Researcher: The binder covers a surface of exposed strands, flanking helices and a lysine-rich tail on a bacterial protein of the uracil-DNA glycosylase family.

The target sequence is MNVRAELEKAVGVAENIQLNDIELDPLKIKTIMINEVVPADPSQDFYGQLDADYLTTTIPLFQKSGLPVKDIQDILHMGVYITNAVKTPKSDYTIEKNSIENSLPYLEKELSLFPNVKVIMLMGDVAKKAFNMLAKKTTKKNVIPAVASKCLKR

The starting design, a 91-residue minibinder, is MKELSIKIKIKKGSFEGKKIYLIIIELTIKEKDENGKEKVIKKEYEVPFIDMTKEEIEEKLEKFMESLEENLDEIEDKIDISALLLDYLLE

Predicted complex (target, then binder):
């Protein structure tokens, strides 16, 4: 399955919308990482060129967690799909609310492509906002967590 | 001396007809230098878990917190914490 092809088929083609041109098996994806915004140059996104700018921070993050990752294909083979919440590149270092709203139909369909996802990692406030706009969570009182605050001294 | 504070909140919801637990993790690490000046690292994560039991999620969070405690001395910034969380989310 090609992600861009599925999204264009379901939502439509638009000039200012950047979608991941990546072939993958959607059944093998167990985790989605949602970053904030696509880069101005599509070759610098996660699935662009081998030395893409977006990989220069992402690969080290996985390596720092102890995972044997060298490139984006290693990340995909671990069952991790990485995407951006906002599909329109920012023009002036800011992300407009309209950009999130224009991207939501694509993001909603994109998340639906992966039936076996168990965890979504929201990488920043823009990703949190976008996901929460899609999820329309029922307002329920917080459940008290099993784990309390800990204080450790050395 | 480093002090680690962890607060976890759990909200129930749904996404595309599937049950979710939204886990909000608030982390604070405080360290005093030789002069008593305090350095504070704060990070908040919001993590949707889809079609998982509360018990499965709590197990993952427990392992993450144990690892935070074991590696507290080596944590220098928010990226170190994110890397540690990523490891346990992917298990």
């Amino acid at each position: 399955m090609n992600v861009r092809a599925e999204l264009e088929k379901a939502v439509g083609v638009a000039e200012n919308i950047q979608l991941n041109d990546i072939e993958l098996d959607p059944l093998k994806i167990k985790t989605i990482m949602i970053n904030e915004v696509v880069p101005a140059d599509p070759s610098q996104d996660f699935y662009g060129q081998l030395d893409a700018d977006y990989l220069t921070t992402t690969i080290p993050l996985f390596q720092k967690s102890g995972l044997p990752v060298k490139d984006i294909q290693d990340i995909l083979h671990m069952g991790v799909y990485i995407t951006n919440a906002v599909k329109t590149p920012k023009s002036d270092y800011t992300i407009e609310k309209n950009s999130i709203e224009n991207s939501l139909p694509y993001l909603e369909k994109e998340l639906s492509l992966f039936p076996n996802v168990k965890v979504i990692m929201l990488m920043g406030d823009v990703a949190k906002k976008a996901f929460n706009m899609l999820a329309k969570k029922t307002t329920k009182k917080n459940v008290i967590p099993a784990v309390a605050s800990k204080c450790l001294k050395r | 001396m480093k002090e680690l504070s962890i607060k976890i909140k759990i909200k129930k919801g749904s996404f595309e007809g599937k049950k979710i637990y939204l886990i909000i993790i608030e982390l604070t690490i405080k360290e005093k230098d030789e002069n008593g000046k305090e350095k504070v690292i704060k990070k908040e994560y919001e993590v949707p878990f889809i079609d998982m039991t509360k018990e499965e999620i709590e197990e993952k969070l427990e392992k993450f917190m144990e690892s935070l405690e074991e590696n507290l001395d080596e944590i220098e910034d928010k990226i170190d914490i994110s890397a540690l969380l990523l490891d346990y989310l992917l298990e």

How do they fit together?

Modeller: The binder's third strand pairs with the target's backbone at Lys118 and Ile120. Its second helix lies over the target's Leu61, Phe62 and Met121, while its first strand and first helix meet the tail. All structures and outcomes here are computed predictions, not measurements. Each mutant is compared with the baseline, the best design so far.

Researcher: What about Met1→Asp/Lys18→Ile/Ala83→Leu? Met1 touches the target's Lys153, Lys18 hydrogen-bonds to its Pro115 backbone, and Ala83 rests on its Lys64 and Ser65.

Modeller: The modelled interaction gets much weaker. Asp1 and Ile18 have no lasting partners, while Leu83 reaches the target's Met33, Leu61 and Phe62. Isoleucine cannot donate lysine's side-chain hydrogen bond, which may matter, but the three effects are inseparable.

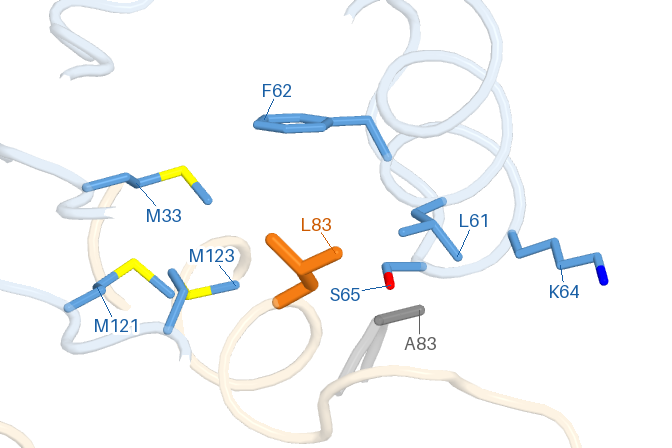
Ala83→Leu near the target's Met33, Leu61 and Phe62, with the old side chain gray, the new one orange and target residues blue. These views use one predicted model apiece and draw its polar contacts as dashes; only those that persist from model to model count as bonds in the text.

Researcher: And Glu58→Asn/Glu69→Leu/Leu89→Tyr? Glu58 has no steady partner, Glu69 forms a salt bridge with the target's Lys150 and touches its Leu152, and Leu89 sits against its Val119 and Met121.

Modeller: That mutant is far inferior by the score. Asn58 stays free, Leu69 only grazes the tail, and Tyr89 keeps both neighbors. The lost salt bridge or tyrosine's bulk could contribute.

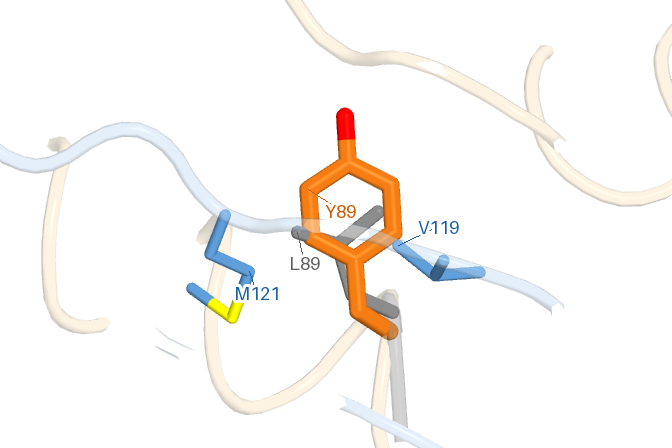
Leu89→Tyr beside the target's Val119 and Met121.

Researcher: What does Lys2→Arg/Lys18→Glu/Asp51→Glu do? Lys2 brushes the target's Leu152 and Lys153, Lys18 bonds to its Pro115, and Asp51 makes a backbone hydrogen bond with its Lys118.

Modeller: It is predicted to be very harmful. Arg2 gains a backbone bond with the target's Arg154 and Glu51 keeps the existing one, but Glu18 loses contact. Both mutants lacking Lys18 fare badly, which suggests its bond matters without isolating it.

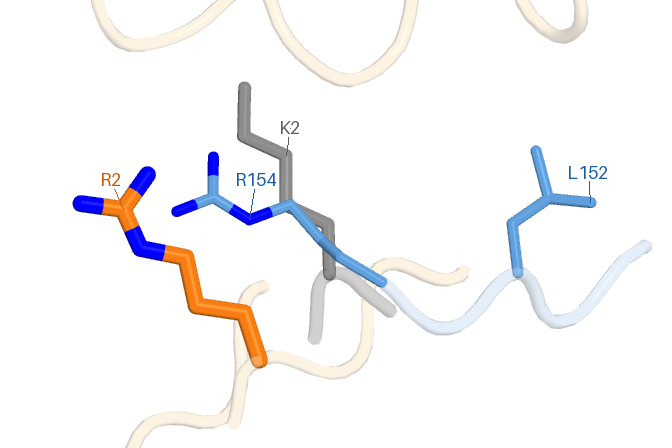
Lys2→Arg with the target's Leu152 and Arg154.

Researcher: Asp80 forms a salt bridge with the target's Lys64. What happens with Asp80→Tyr?

Modeller: The change is computed to be strongly unfavorable. Tyr80 lies against that lysine but cannot pair with its charge, and the binder's Leu89 loses the target's Met121. The salt bridge probably helps seat the second helix.

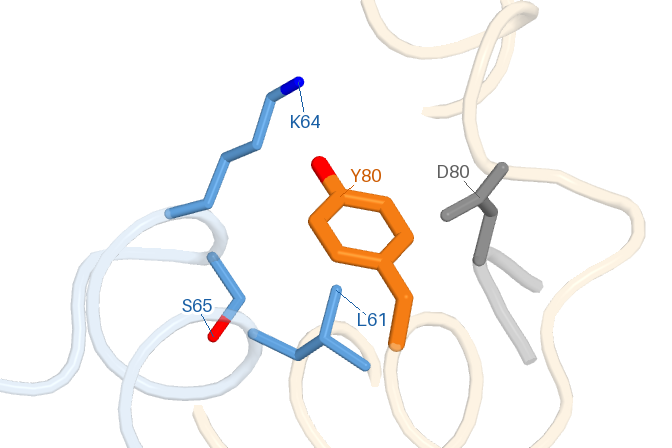
Asp80→Tyr near the target's Leu61, Lys64 and Ser65, with the old binder overlaid on the new pose.

Researcher: Glu46, in the third strand, leans on the target's Lys128. How does Glu46→Phe fare?

Modeller: The modelled interaction gets weaker. Phe46 keeps that contact and adds packing and a backbone bond with the target's Leu122, but the binder's Met1, Glu3 and Phe15 each lose a contact. The large ring may disturb the fit elsewhere.

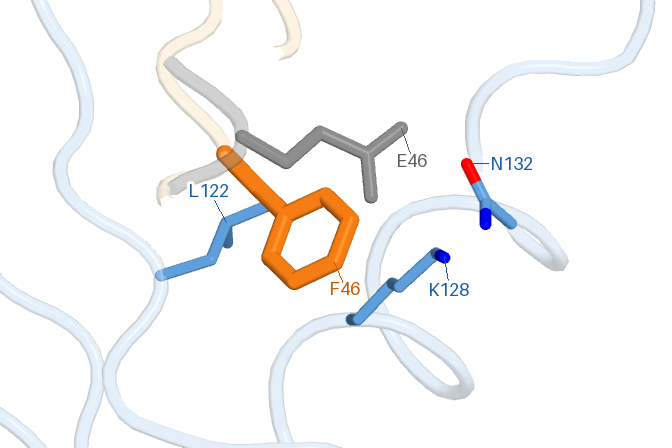
Glu46→Phe among the target's Leu122, Lys128 and Asn132.

Researcher: And Glu3→Leu, where the glutamate touches the target's Cys151?

Modeller: It is inferior by the score. Leu3 meets the target's Leu152 instead, while the binder's Glu69 loses that residue and Met1 loses the target's Lys153. The mutation seems to rearrange contacts along the tail more than add to them.

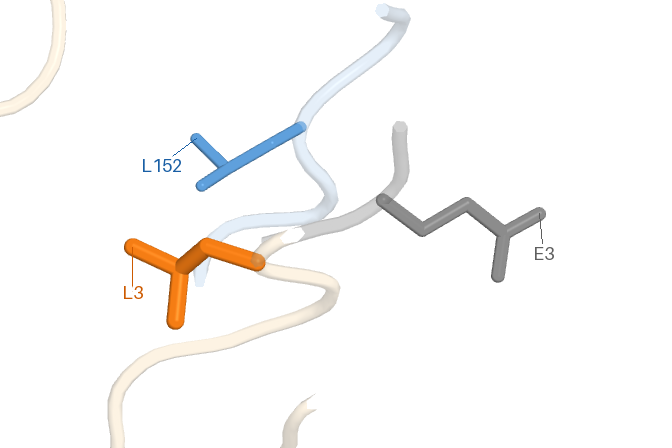
Glu3→Leu beside the target's Leu152, with the old binder overlaid on the new pose.

Researcher: Consider Leu22→Ala/Asp87→Glu/Leu90→Ile. Leu22 contacts the target's Lys137, Asp87 grazes its Ser65, and Leu90 rests on its Thr31 and Val80.

Modeller: Together they are predicted to be harmful. Ala22 loses contact, Glu87 settles against the serine, and Ile90 trades the valine for the target's Met121. The binder's Leu89 also loses the target's Val119, so poorer hydrophobic packing is a possible cause.

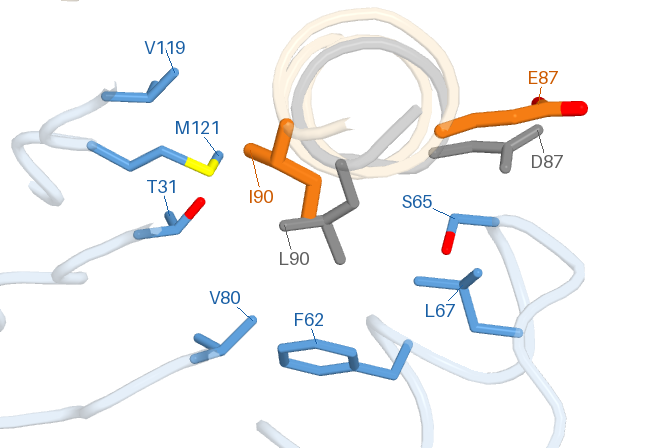
Leu90→Ile and Asp87→Glu near the target's Thr31, Ser65, Val80 and Met121.

Researcher: Pro48 pairs with the backbone of the target's Ile120 and nestles against its Ile120, Leu122 and Phe131. What about Pro48→Ala?

Modeller: The modelled interaction gets stronger, and this becomes the baseline. Ala48 keeps the backbone bond but packs only against the phenylalanine, while the binder's Glu46 gains a backbone bond with the target's Leu122. Alanine restores an amide hydrogen and frees the backbone, probably letting the strands pair further.

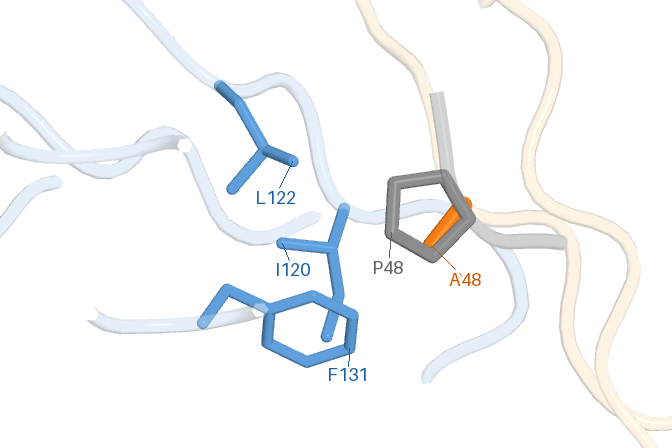
Pro48→Ala facing the target's Ile120, Leu122 and Phe131.

Researcher: From there, what of Ile8→Leu/Ala48→Pro/Leu72→Ala? Ile8 skims the target's Ala146 and Val147, Ala48 meets its Ile120 and Phe131, and Leu72 touches its Leu152.

Modeller: This is computed to be highly unfavorable. Leu8 contacts the target's Ala146 and Ala72 retains its partner. Pro48 regains its old packing, but the backbone bond between the binder's Glu46 and the target's Leu122 disappears. That fits proline hindering pairing here, though the other mutations may add to the loss.

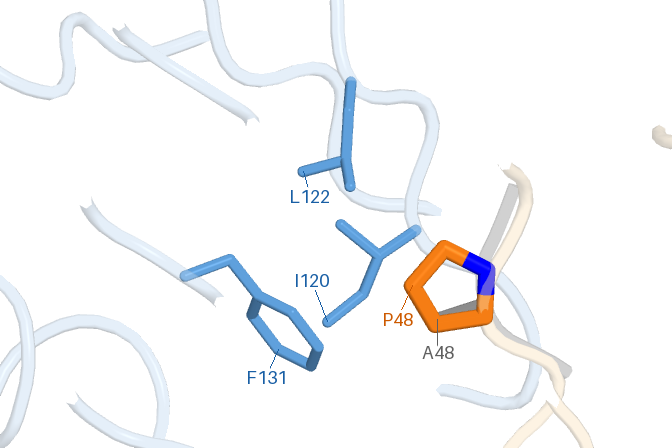
Ala48→Pro beside the target's Ile120, Leu122 and Phe131.

Researcher: What if that leucine on the target's Leu152 grows instead, with Leu72→Phe?

Modeller: The score is about level, so the baseline stays. Phe72 spreads across the target's Leu152, Lys153 and Arg154, but covering more of the tail's end apparently adds little.

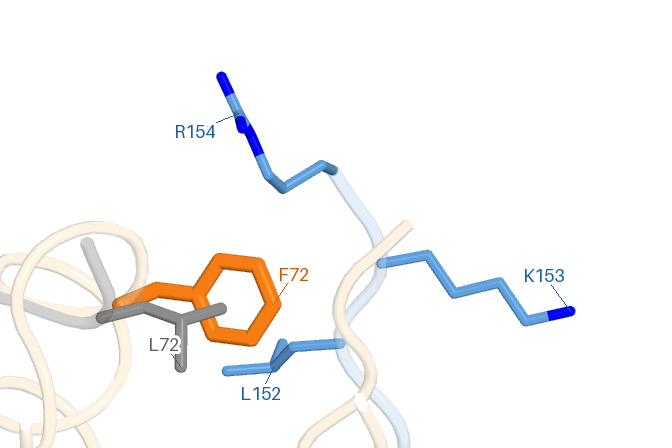
Leu72→Phe along the target's Leu152, Lys153 and Arg154.

Researcher: How about Glu46→Pro/Ala83→Asn/Leu90→Met? Glu46 now pairs with the target's Leu122, packs against it and Lys128, and hydrogen-bonds to its Asn132. Ala83 rests on the target's Lys64 and Ser65, and Leu90 on its Thr31 and Val80.

Modeller: The combination is inferior by the score. Pro46 keeps everything except the asparagine bond. Asn83 only brushes the serine, and Met90 leaves its partners to graze the target's Leu67. A looser second helix is a plausible explanation.

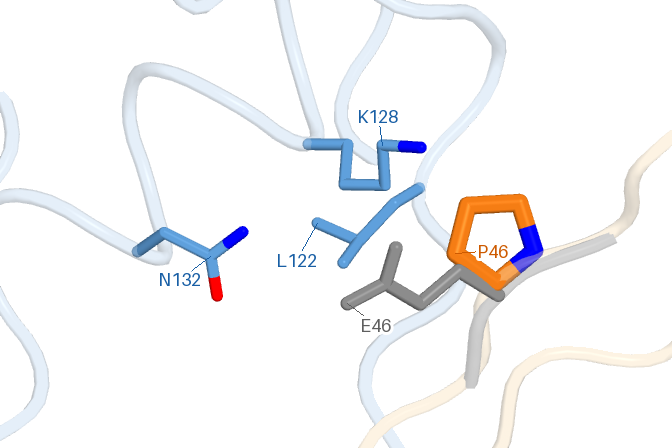
Glu46→Pro near the target's Leu122, Lys128 and Asn132.

Researcher: And Glu3→Ile/Glu16→Phe/Asp87→Glu? Glu3 has no steady partner in this baseline, Glu16 touches the target's Ser112, and Asp87 grazes its Ser65.

Modeller: The modelled interaction weakens. Ile3 skims the target's Arg154, Phe16 covers its Glu108, Leu111 and Ser112, and Glu87 lies against its Ser65. However, the whole binder shifts, losing a backbone bond to the target's Lys136 and a contact with its Phe131, which may outweigh the gains.

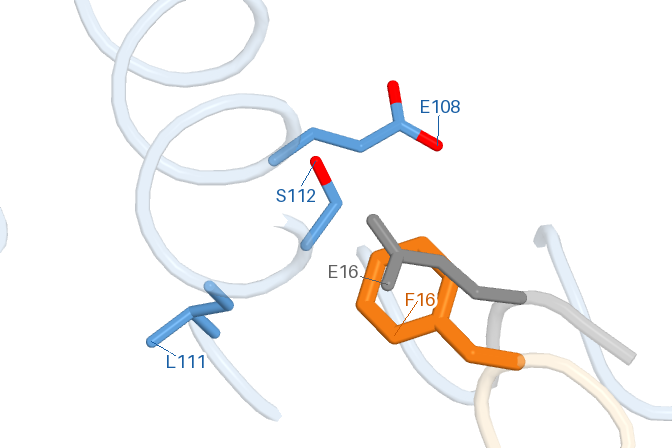
Glu16→Phe by the target's Glu108, Leu111 and Ser112.

Researcher: Lys11 makes no lasting contact with the target. Does Lys11→Phe matter?

Modeller: It is predicted to be harmless but no real help, and is not kept. Phe11 reaches the target's Lys140, a loop contact that seems to count for little.

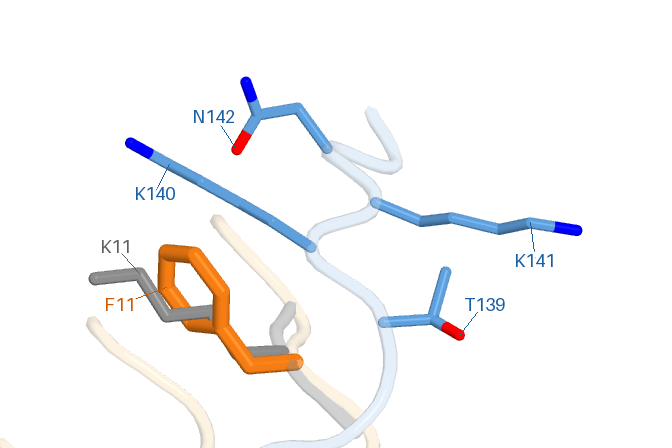
Lys11→Phe beside the target's loop from Thr139 to Asn142.

Researcher: Ser82 just reaches the target's Leu61 and Met121. What does Ser82→His give?

Modeller: The result is computed to be unfavorable. His82 lodges against the target's Leu61 and Met123, but the binder's Ala83 loses the target's Ser65. Perhaps the rigid ring nudges the helix out of place.

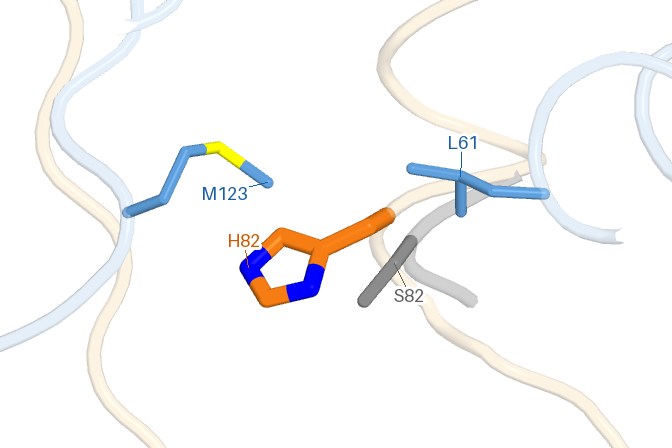
Ser82→His near the target's Leu61 and Met123.

Researcher: Phe15 sits against the target's Leu111, Phe131 and Leu134. And with Phe15→Tyr?

Modeller: That is predicted to be harmful. Tyr15 has the same partners, so the contacts don't explain it. Its hydroxyl may be poorly accommodated among these nonpolar side chains.

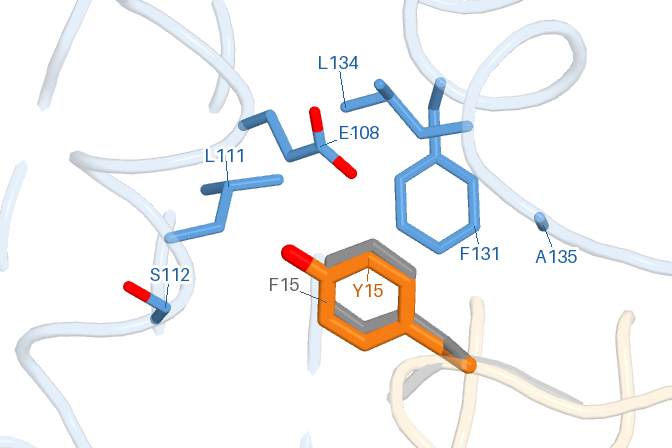
Phe15→Tyr among the target's Leu111, Phe131 and Leu134.

Researcher: What about Glu46→Pro/Lys54→Leu/Ser82→Gln? Glu46 engages the target's Leu122, Lys128 and Asn132, Lys54 has no steady partner, and Ser82 grazes the target's Leu61 and Met121.

Modeller: This mutant is superior by the score and becomes the baseline. Pro46 keeps the backbone bond and packing but loses the asparagine, Leu54 stays off the target, and Gln82 meets the target's Leu61 and Met123. Flexible glutamine may fit more easily than histidine, and proline may steady the strand. Neither can take the credit alone, especially as Pro46 also appears in an inferior mutant.

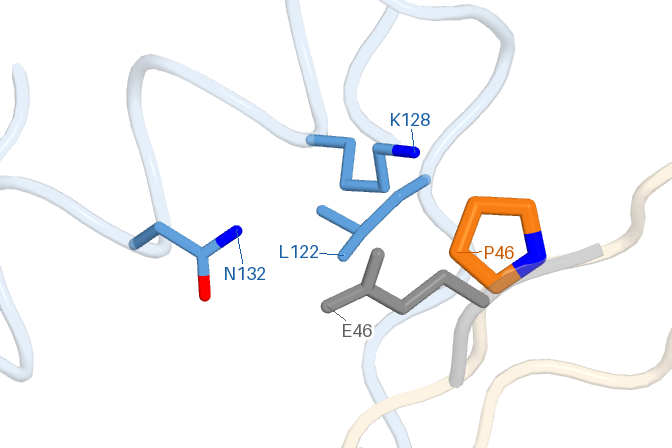
Glu46→Pro alongside the target's Leu122, Lys128 and Asn132.

Researcher: How does Lys9→Asp/Glu69→Lys/Asp73→Gly compare? Lys9 touches the target's Pro145, Glu69 contacts its Leu152 and forms a salt bridge with its Lys150, and Asp73 forms another with its Arg154.

Modeller: The modelled interaction is about as strong, and the baseline stands. Asp9 skims the target's Lys141 and Asn142, Lys69 loses contact, and Gly73 grazes its Leu152. Both salt bridges go, so they seem dispensable here, casting doubt on the lost bridge as the explanation for the mutant containing Glu69→Leu.

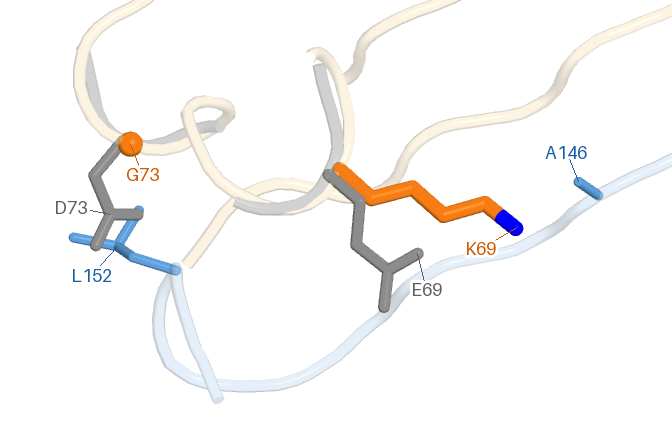
Glu69→Lys and Asp73→Gly near the target's Ala146 and Leu152, with the old binder overlaid on the new pose.

Researcher: And Leu4→Ile? The leucine lightly touches the target's Lys150, Cys151 and Leu152.

Modeller: It is computed to be neutral and is not carried forward. Ile4 gains a backbone bond with the target's Leu152, consistent with isoleucine's preference for strands, but again extra contact with the tail brings no evident benefit.

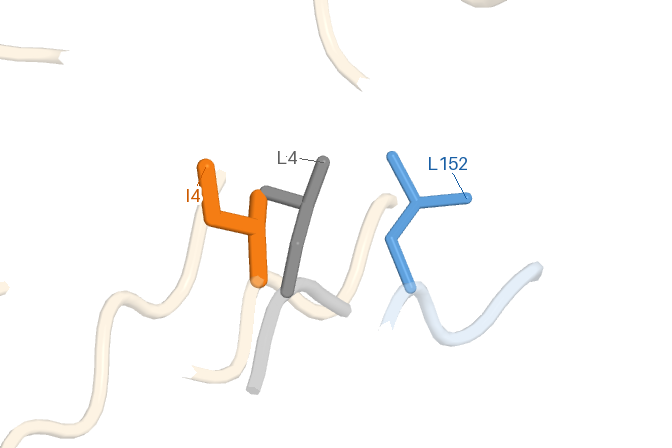
Leu4→Ile next to the target's Leu152.

Researcher: Which design is best overall?

Modeller: The one carrying Glu46→Pro/Pro48→Ala/Lys54→Leu/Ser82→Gln, which is superior to the start by the score and has a confidently predicted interface.

Its sequence is MKELSIKIKIKKGSFEGKKIYLIIIELTIKEKDENGKEKVIKKEYPVAFIDMTLEEIEEKLEKFMESLEENLDEIEDKIDIQALLLDYLLE

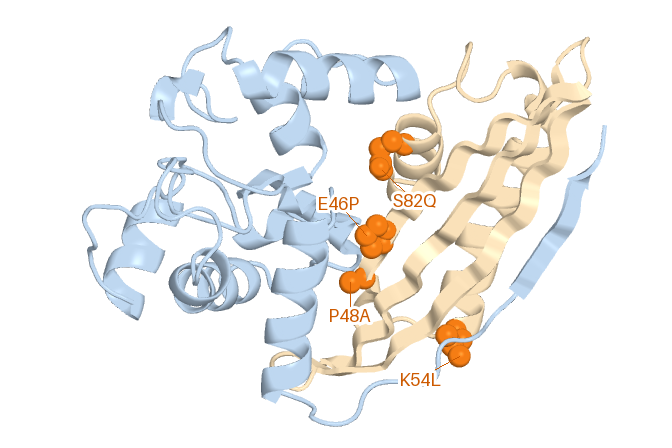
The final complex, with the target pale blue, the binder pale orange and side chains that differ from the start as orange spheres.

Researcher: So what does this target want from a binder?

Modeller: The predictions favor backbone pairing of binder positions 46, 48 and 50 with the target's Leu122, Ile120 and Lys118. Alanine is preferred to proline at 48, while 46 accepts proline. They also favor an acidic binder residue at 80 for the target's Lys64, and phenylalanine over tyrosine at 15, near the target's Leu111.

Less certainly, because the evidence comes from combined mutations, they favor keeping the binder's Lys18 for the target's Pro115 backbone, with Gln82, a small Ala83, and Leu89 and Leu90 along the second helix. These two leucines and Leu86 cover the target's hydrophobic patch around Phe62, Val80, Val119 and Met121.

The substitutions to avoid are phenylalanine at binder position 46, tyrosine at 80, histidine at 82 and leucine at 3. Extra contacts with the target's tail bring no predicted gain in these mutants.